# Substitutions in a nanobody designed against bacterial sulfite reductase

Target, bacterial sulfite reductase (possibly a single domain): MSEDLKESILKYLATVSQAKNKEVARAVAQDKSLVDKAIAELAKEGKIEYRSFGGITYVALPGKHET

Starting nanobody, numbered sequentially along the chain: EVQLVESGGGVVQPGGSLRLSCAASGFTVSTANLYWYRQAAGIERELIASIYSDGSTFYVDSVKGRFTISRDNSENTMYLQMNSLRAEDTGLYYCATIGPRRGSRPFVWGQGTLVTVSS

Predicted starting complex, target first:
Amino acid sequence: MSEDLKESILKYLATVSQAKNKEVARAVAQDKSLVDKAIAELAKEGKIEYRSFGGITYVALPGKHET
Amino acid sequence: EVQLVESGGGVVQPGGSLRLSCAASGFTVSTANLYWYRQAAGIERELIASIYSDGSTFYVDSVKGRFTISRDNSENTMYLQMNSLRAEDTGLYYCATIGPRRGSRPFVWGQGTLVTVSS
């Protein structure tokens, strides 16, 4: 897994309050399976967090949209 | 109890440098993910830099190459070295961390320290 991909994901998430995995993959222009793996690694490292609303999973930088 | 206290803000000329400090208590900085945010008048707080428990860092493009985030475990303090400051860097600078799930909010903020870059 490229560290460049993880940095691209973090850069994108810094511009939004939250996103679906599919939106992240589109924004970084990479294969969804690679992006899903990178997201899981970032979450395991504590660098992003999952959110769930109505059965839909989103990812976000910690503290986004919070005071 | 987790607390963060920012310091080191001030008035500086464009092209100048400042070092901000974020003194932490109630946790050990080496075990945490730590963040710097800034807020200019009339806009939402924006993430600018992170330092993670594994020692890796992240910077947004607007500060990359000019700002350096670091920590000193013996002082339990995080720093932000800001070089080549520009007028658009003016704002309140906050440090933040993820607080314990029990008895605190998920994200803990300091009070902010003001940086003014003016000619």
């Amino acid at each position: 897994m490229s560290e460049d991909l993880k940095e691209s994901i973090l850069k994108y998430l810094a511009t939004v309050s939250q996103a679906k995995n599919k939106e992240v993959a589109r924004a970084v222009a990479q294969d969804k399976s690679l992006v899903d793996k990178a997201i899981a690694e970032l979450a395991k490292e504590g660098k992003i967090e999952y959110r769930s609303f109505g059965g839909i999973t989103y990812v976000a930088l910690p503290g986004k949209h919070e005071t | 109890e987790v607390q963060l206290v920012e310091s080191g803000g001030g008035v500086v000329q464009p092209g100048g440098s400042l070092r901000l400090s974020c003194a932490a208590s109630g946790f050990t900085v080496s075990t945490a993910n730590l963040y710097w945010y800034r807020q200019a008048a009339g806009i939402e707080r924006e993430l600018i830099a992170s330092i993670y428990s594994d020692g890796s860092t992240f910077y947004v493009d607007s500060v990359k190459g000019r700002f350096t985030i670091s920590r000193d475990n013996s002082e339990n303090t995080m720093y932000l070295q800001m070089n080549s400051l520009r007028a658009e860097d003016t704002g309140l600078y906050y440090c933040a961390t993820i607080g314990p799930r029990r008895g605190s909010r998920p994200f803990v903020w300091g009070q902010g320290t003001l940086v003014t870059v003016s000619s």

All structures and binding outcomes described here were computed, not measured.

## Trial 1. Y52->F

Y52->F, in the binder's CDR2, was predicted to destabilize the complex. Y52 had rested against target K47, whereas the variant could not be placed reliably. Phenylalanine lacks only the hydroxyl, which suggested that the ring's polar tip mattered, although no hydrogen bond from it to the target was modelled.

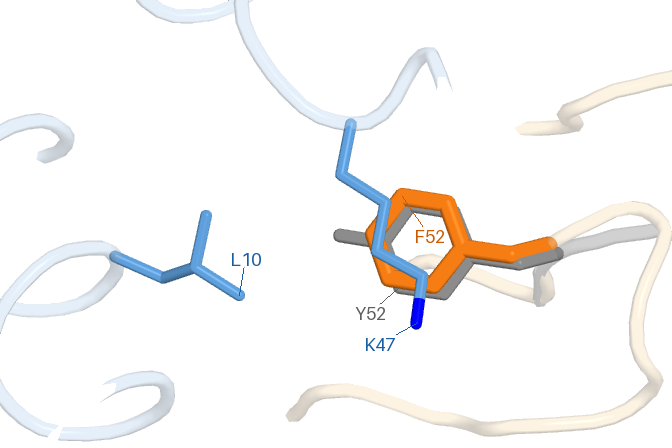
Y52->F overlaid on the parent's pose near target L10 and K47, with the old side chain gray, the new one orange and target residues blue. These views use one predicted model apiece and draw its polar contacts as dashes; the text follows the consensus of the predictions, so the two can differ.

## Trial 2. F107->V

The CDR3 substitution F107->V left predicted binding essentially unchanged and was not kept. Phenylalanine had covered target P62 and G63; valine met G63 and E66, while binder W109 gained contact with target G63. The new contacts may have offset the loss of the ring.

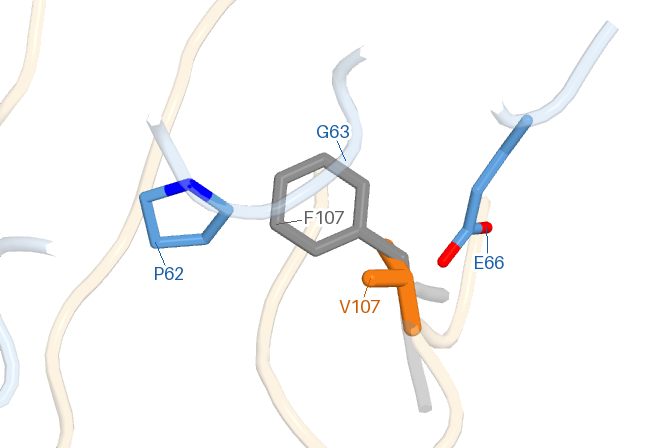
F107->V beside target P62, G63 and E66.

## Trial 3. Y52->E

Y52->E underperformed in silico. Glutamate could in principle pair with target K47, but no dependable binding geometry emerged. A negative charge was apparently a poor exchange for a ring lying against that lysine, which already had a salt-bridge partner in binder D54.

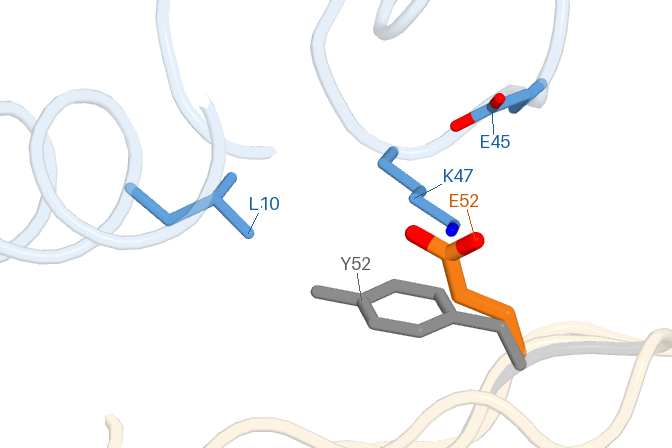
Y52->E superimposed on the parent's pose, with target L10, E45 and K47.

## Trial 4. N33->T + F58->Y

With N33->T + F58->Y, the nanobody was less likely to bind, by the model. In the parent, CDR1 residue N33 hydrogen-bonded to the backbone of target G46, and CDR2 residue F58 lay across target helix residues E7, L10 and K11. The variant's placement was uncertain. Either threonine's shorter reach or tyrosine's added hydroxyl could have been responsible.

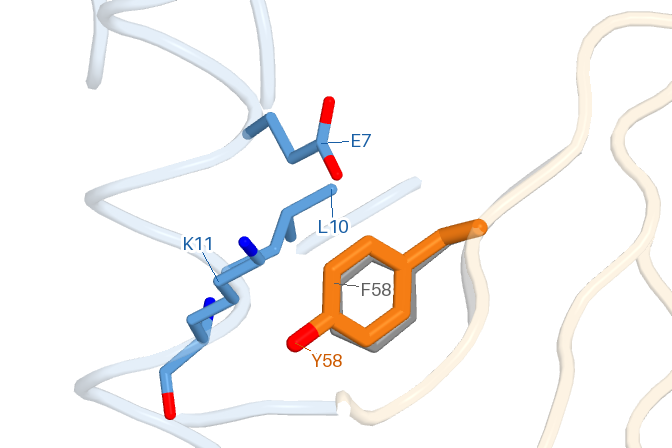
F58->Y overlaid on the parent's pose, with target E7, L10 and K11.

## Trial 5. Y52->D

Y52->D was expected to hurt binding. Tyrosine's contact with target K47 gave way to a poorly defined complex. Like glutamate, aspartate offers little packing surface, and it may have crowded negative charge near binder D54 and target E45.

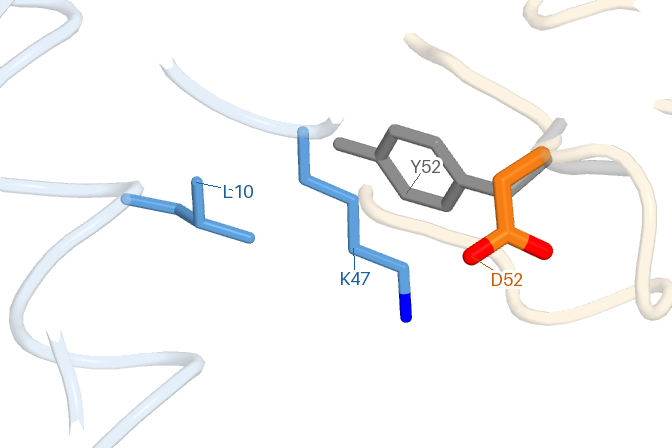
Y52->D laid onto the parent's pose near target L10 and K47.

## Trial 6. N33->D + Y59->F

The pair N33->D + Y59->F underperformed the parent in silico. No trustworthy arrangement was found for the variant. Aspartate cannot donate a hydrogen bond as asparagine does, which may have broken the link to the backbone of target G46. Binder Y59 had made no consistent target contact, but an indirect effect there could not be excluded.

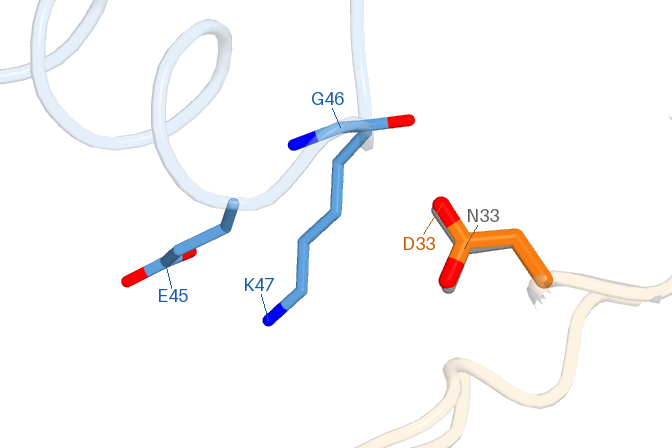
N33->D superimposed on the parent's pose, with target E45, G46 and K47.

## Trial 7. I98->V

I98->V, in CDR3, was predicted to stabilize the complex greatly, and the variant became the parent. Isoleucine had pressed against target P62, which valine, one carbon smaller, only grazed. Binder F58 also lost contact with target E7. These losses did not explain the gain, although a smaller side chain might have let the target loop settle more comfortably.

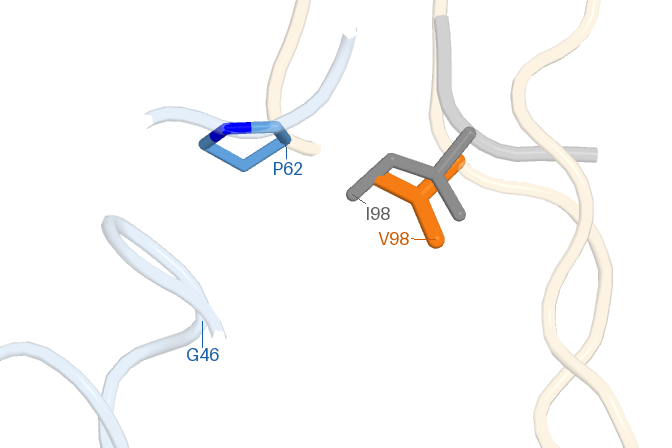
I98->V near target G46 and P62.

## Trial 8. F58->L

F58->L made binding much less likely, by the model. The parent's ring lay on target L10, K11 and A14, while the leucine variant had no well-defined position. Leucine retains hydrophobicity, so this helical surface appeared to need the broad, flat face of phenylalanine as well.

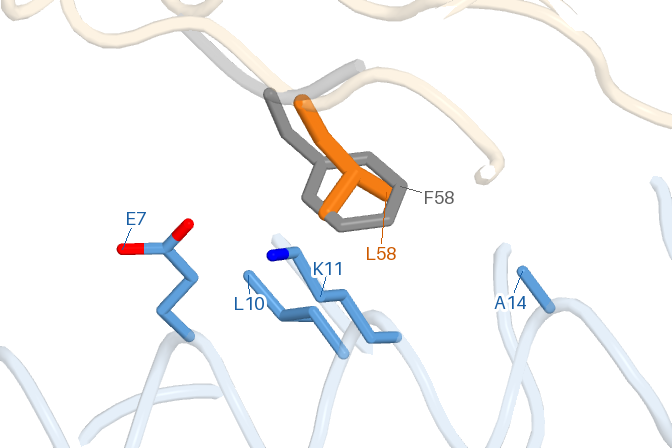
F58->L with target E7, L10, K11 and A14.

## Trial 9. Y35->W + F107->V

Y35->W + F107->V outperformed the parent in silico, and both substitutions were carried forward. In CDR1, tryptophan kept tyrosine's contact with target P62. V107 retained contact with target P62 and G63 and added E66. Elsewhere, binder L47, F58 and V98 gained packing against target L61, E7 and P62, respectively. Binder D54 no longer sat near the like-charged target E45, and binder S56 lost its hydrogen bond to target K47. Proline packs well against large aromatic rings, but this trial alone could not apportion the credit.

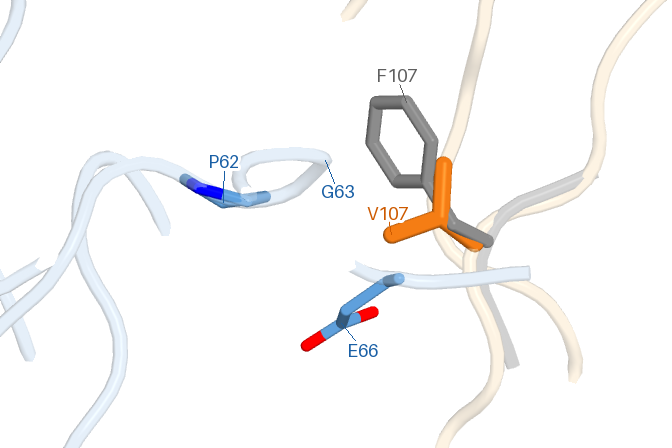
F107->V against target P62, G63 and E66.

## Trial 10. N33->S

A large destabilization was predicted for N33->S. Asparagine had hydrogen-bonded to the backbone of target E45 and G46, and with serine the model could not settle on an arrangement. Serine is also polar, but was probably too short to span the same gap.

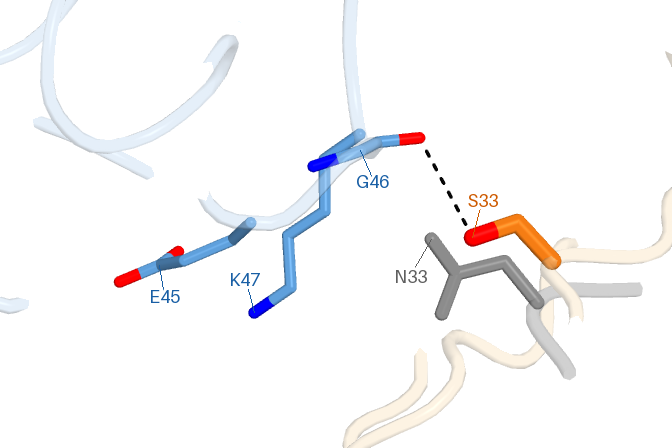
N33->S near target E45, G46 and K47.

## Trial 11. Y52->W

Y52->W was expected to hurt binding severely. Where tyrosine had leaned on target K47, tryptophan lay against L10, K11 and A14, and the nanobody shifted. Binder D54 lost its salt bridge to target K47, and binder V107 lost contact with target G63. The larger ring seemed to find hydrophobic surface at the expense of the wider fit.

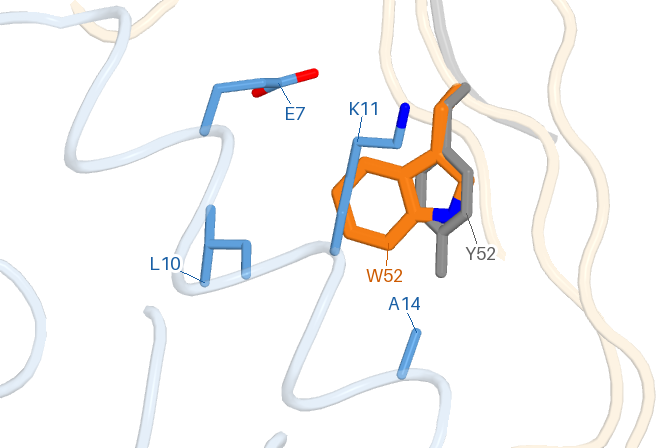
Y52->W with the parent laid onto the new pose, beside target E7, L10, K11 and A14.

## Trial 12. W35->Y

The reversion W35->Y underperformed by a wide margin in silico. Tyrosine still touched target P62 and even added a hydrogen bond to the backbone of target G46, so tryptophan's broader face on the proline was probably worth more than that bond. Because binder V107 stayed in place, this trial isolated W35 as an important part of the pair adopted in trial 9.

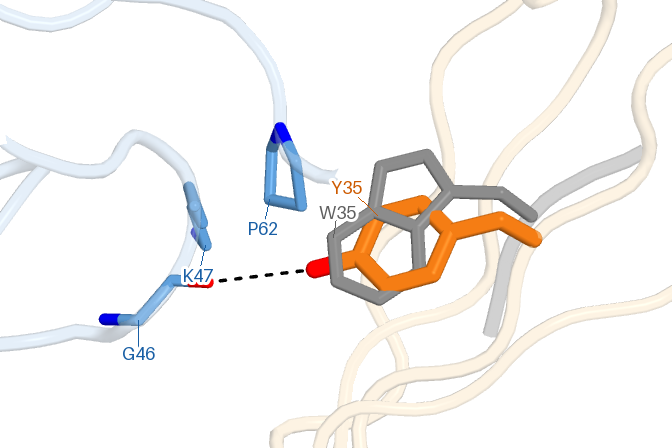
W35->Y with target G46, K47 and P62.

## Trial 13. W35->L + F58->V

By the model, W35->L + F58->V left the nanobody far less likely to bind. The substitutions removed one ring from target P62 and another from target E7, L10 and K11, and no reliable complex resulted. Smaller aliphatic side chains presumably covered these surfaces poorly, though their separate effects were not resolved.

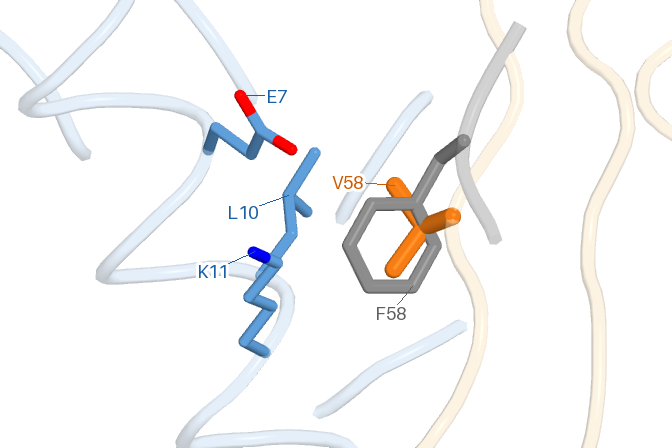
F58->V beside target E7, L10 and K11.

## Trial 14. V107->S

V107->S was predicted to destabilize the complex markedly. Valine had touched target P62, G63 and E66, whereas serine held no lasting contact. The nanobody moved: its V98 left target P62, its P106 met that proline, and its S56 regained a hydrogen bond to target K47. Since both phenylalanine and valine had been tolerated, position 107 appeared to need nonpolar bulk.

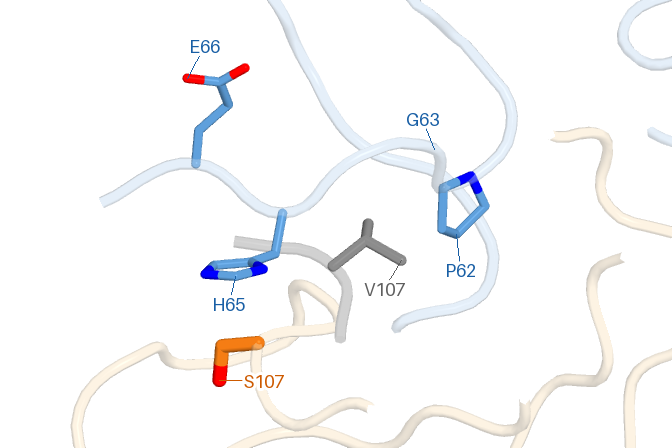
V107->S near target P62, G63, H65 and E66.

## Trial 15. G99->A

G99->A was expected to help binding and was incorporated into the parent. Neither residue made a persistent target contact, so contacts did not account for the improvement. Alanine restricts the backbone more than glycine and may have steadied CDR3 next to V98.

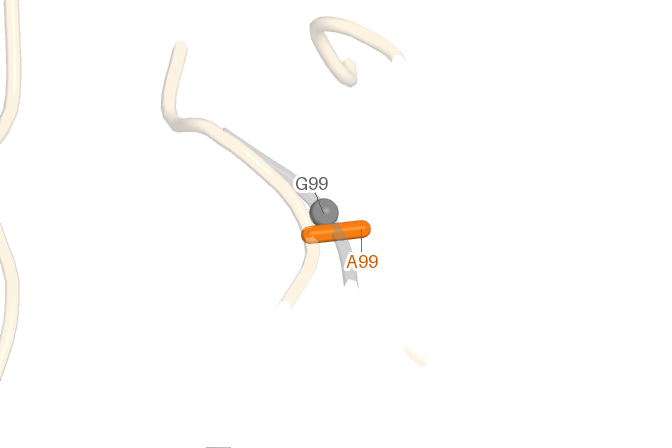
G99->A, with no target residue near enough to be drawn.

## Trial 16. R105->N + V107->P

In silico, R105->N + V107->P greatly underperformed the parent. Binder R105 had no stable target contact, and asparagine merely brushed target E49. Proline at 107 only skimmed target P62 and G63, where valine had packed. Looser packing or an altered CDR3 backbone was plausible, but neither substitution was tested alone.

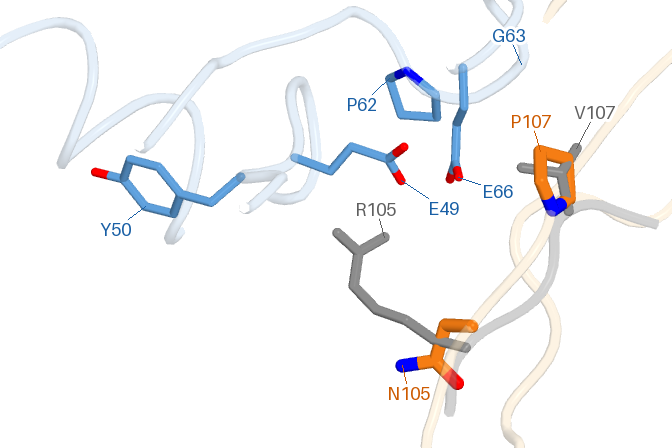
R105->N + V107->P with target E49, Y50, P62, G63 and E66.

## Final design and target preferences

The best design was that of trial 15, carrying Y35->W + I98->V + G99->A + F107->V. It far outperformed the starting nanobody in silico, and its interface was predicted with moderate confidence.

Final sequence: EVQLVESGGGVVQPGGSLRLSCAASGFTVSTANLWWYRQAAGIERELIASIYSDGSTFYVDSVKGRFTISRDNSENTMYLQMNSLRAEDTGLYYCATVAPRRGSRPVVWGQGTLVTVSS

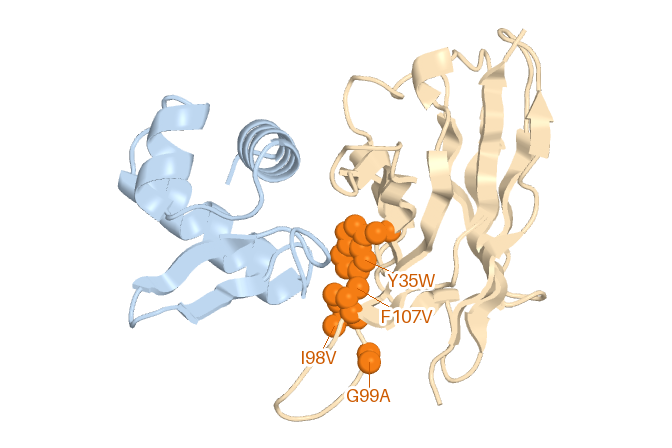
The whole final complex, with the target pale blue, the binder pale orange and side chains that differ from the start as orange spheres.

The predictions favored a binder that surrounded the target's L61–G63 loop with aromatic and aliphatic side chains. Around target P62, they preferred tryptophan to tyrosine at binder position 35, valine to isoleucine at 98, and a nonpolar residue such as valine at 107. Alanine was favored over glycine at 99, perhaps for loop shape. Framework residues completed this patch, although none was varied: Y37 hydrogen-bonded to the backbone of target P62, L47 met target L61, and W109 met target G63.

Along target E45–K47, the model favored binder N33 for backbone hydrogen bonds and Y52 against the lysine. On the target helix bearing E7, L10 and K11, it favored binder F58, flanked by untested salt bridges from binder D61 to target K11 and from binder K64 to target E7.

The changes to avoid, by these predictions, were serine at binder position 33 or 107, an aliphatic residue at 58, and an acid, phenylalanine or tryptophan at 52. Threonine or aspartate at 33, leucine at 35, tyrosine at 58 and proline at 107 were also suspect, but were tried only in pairs. Overall, the predictions favored a close match of side-chain size and shape over an added charge or hydrogen bond.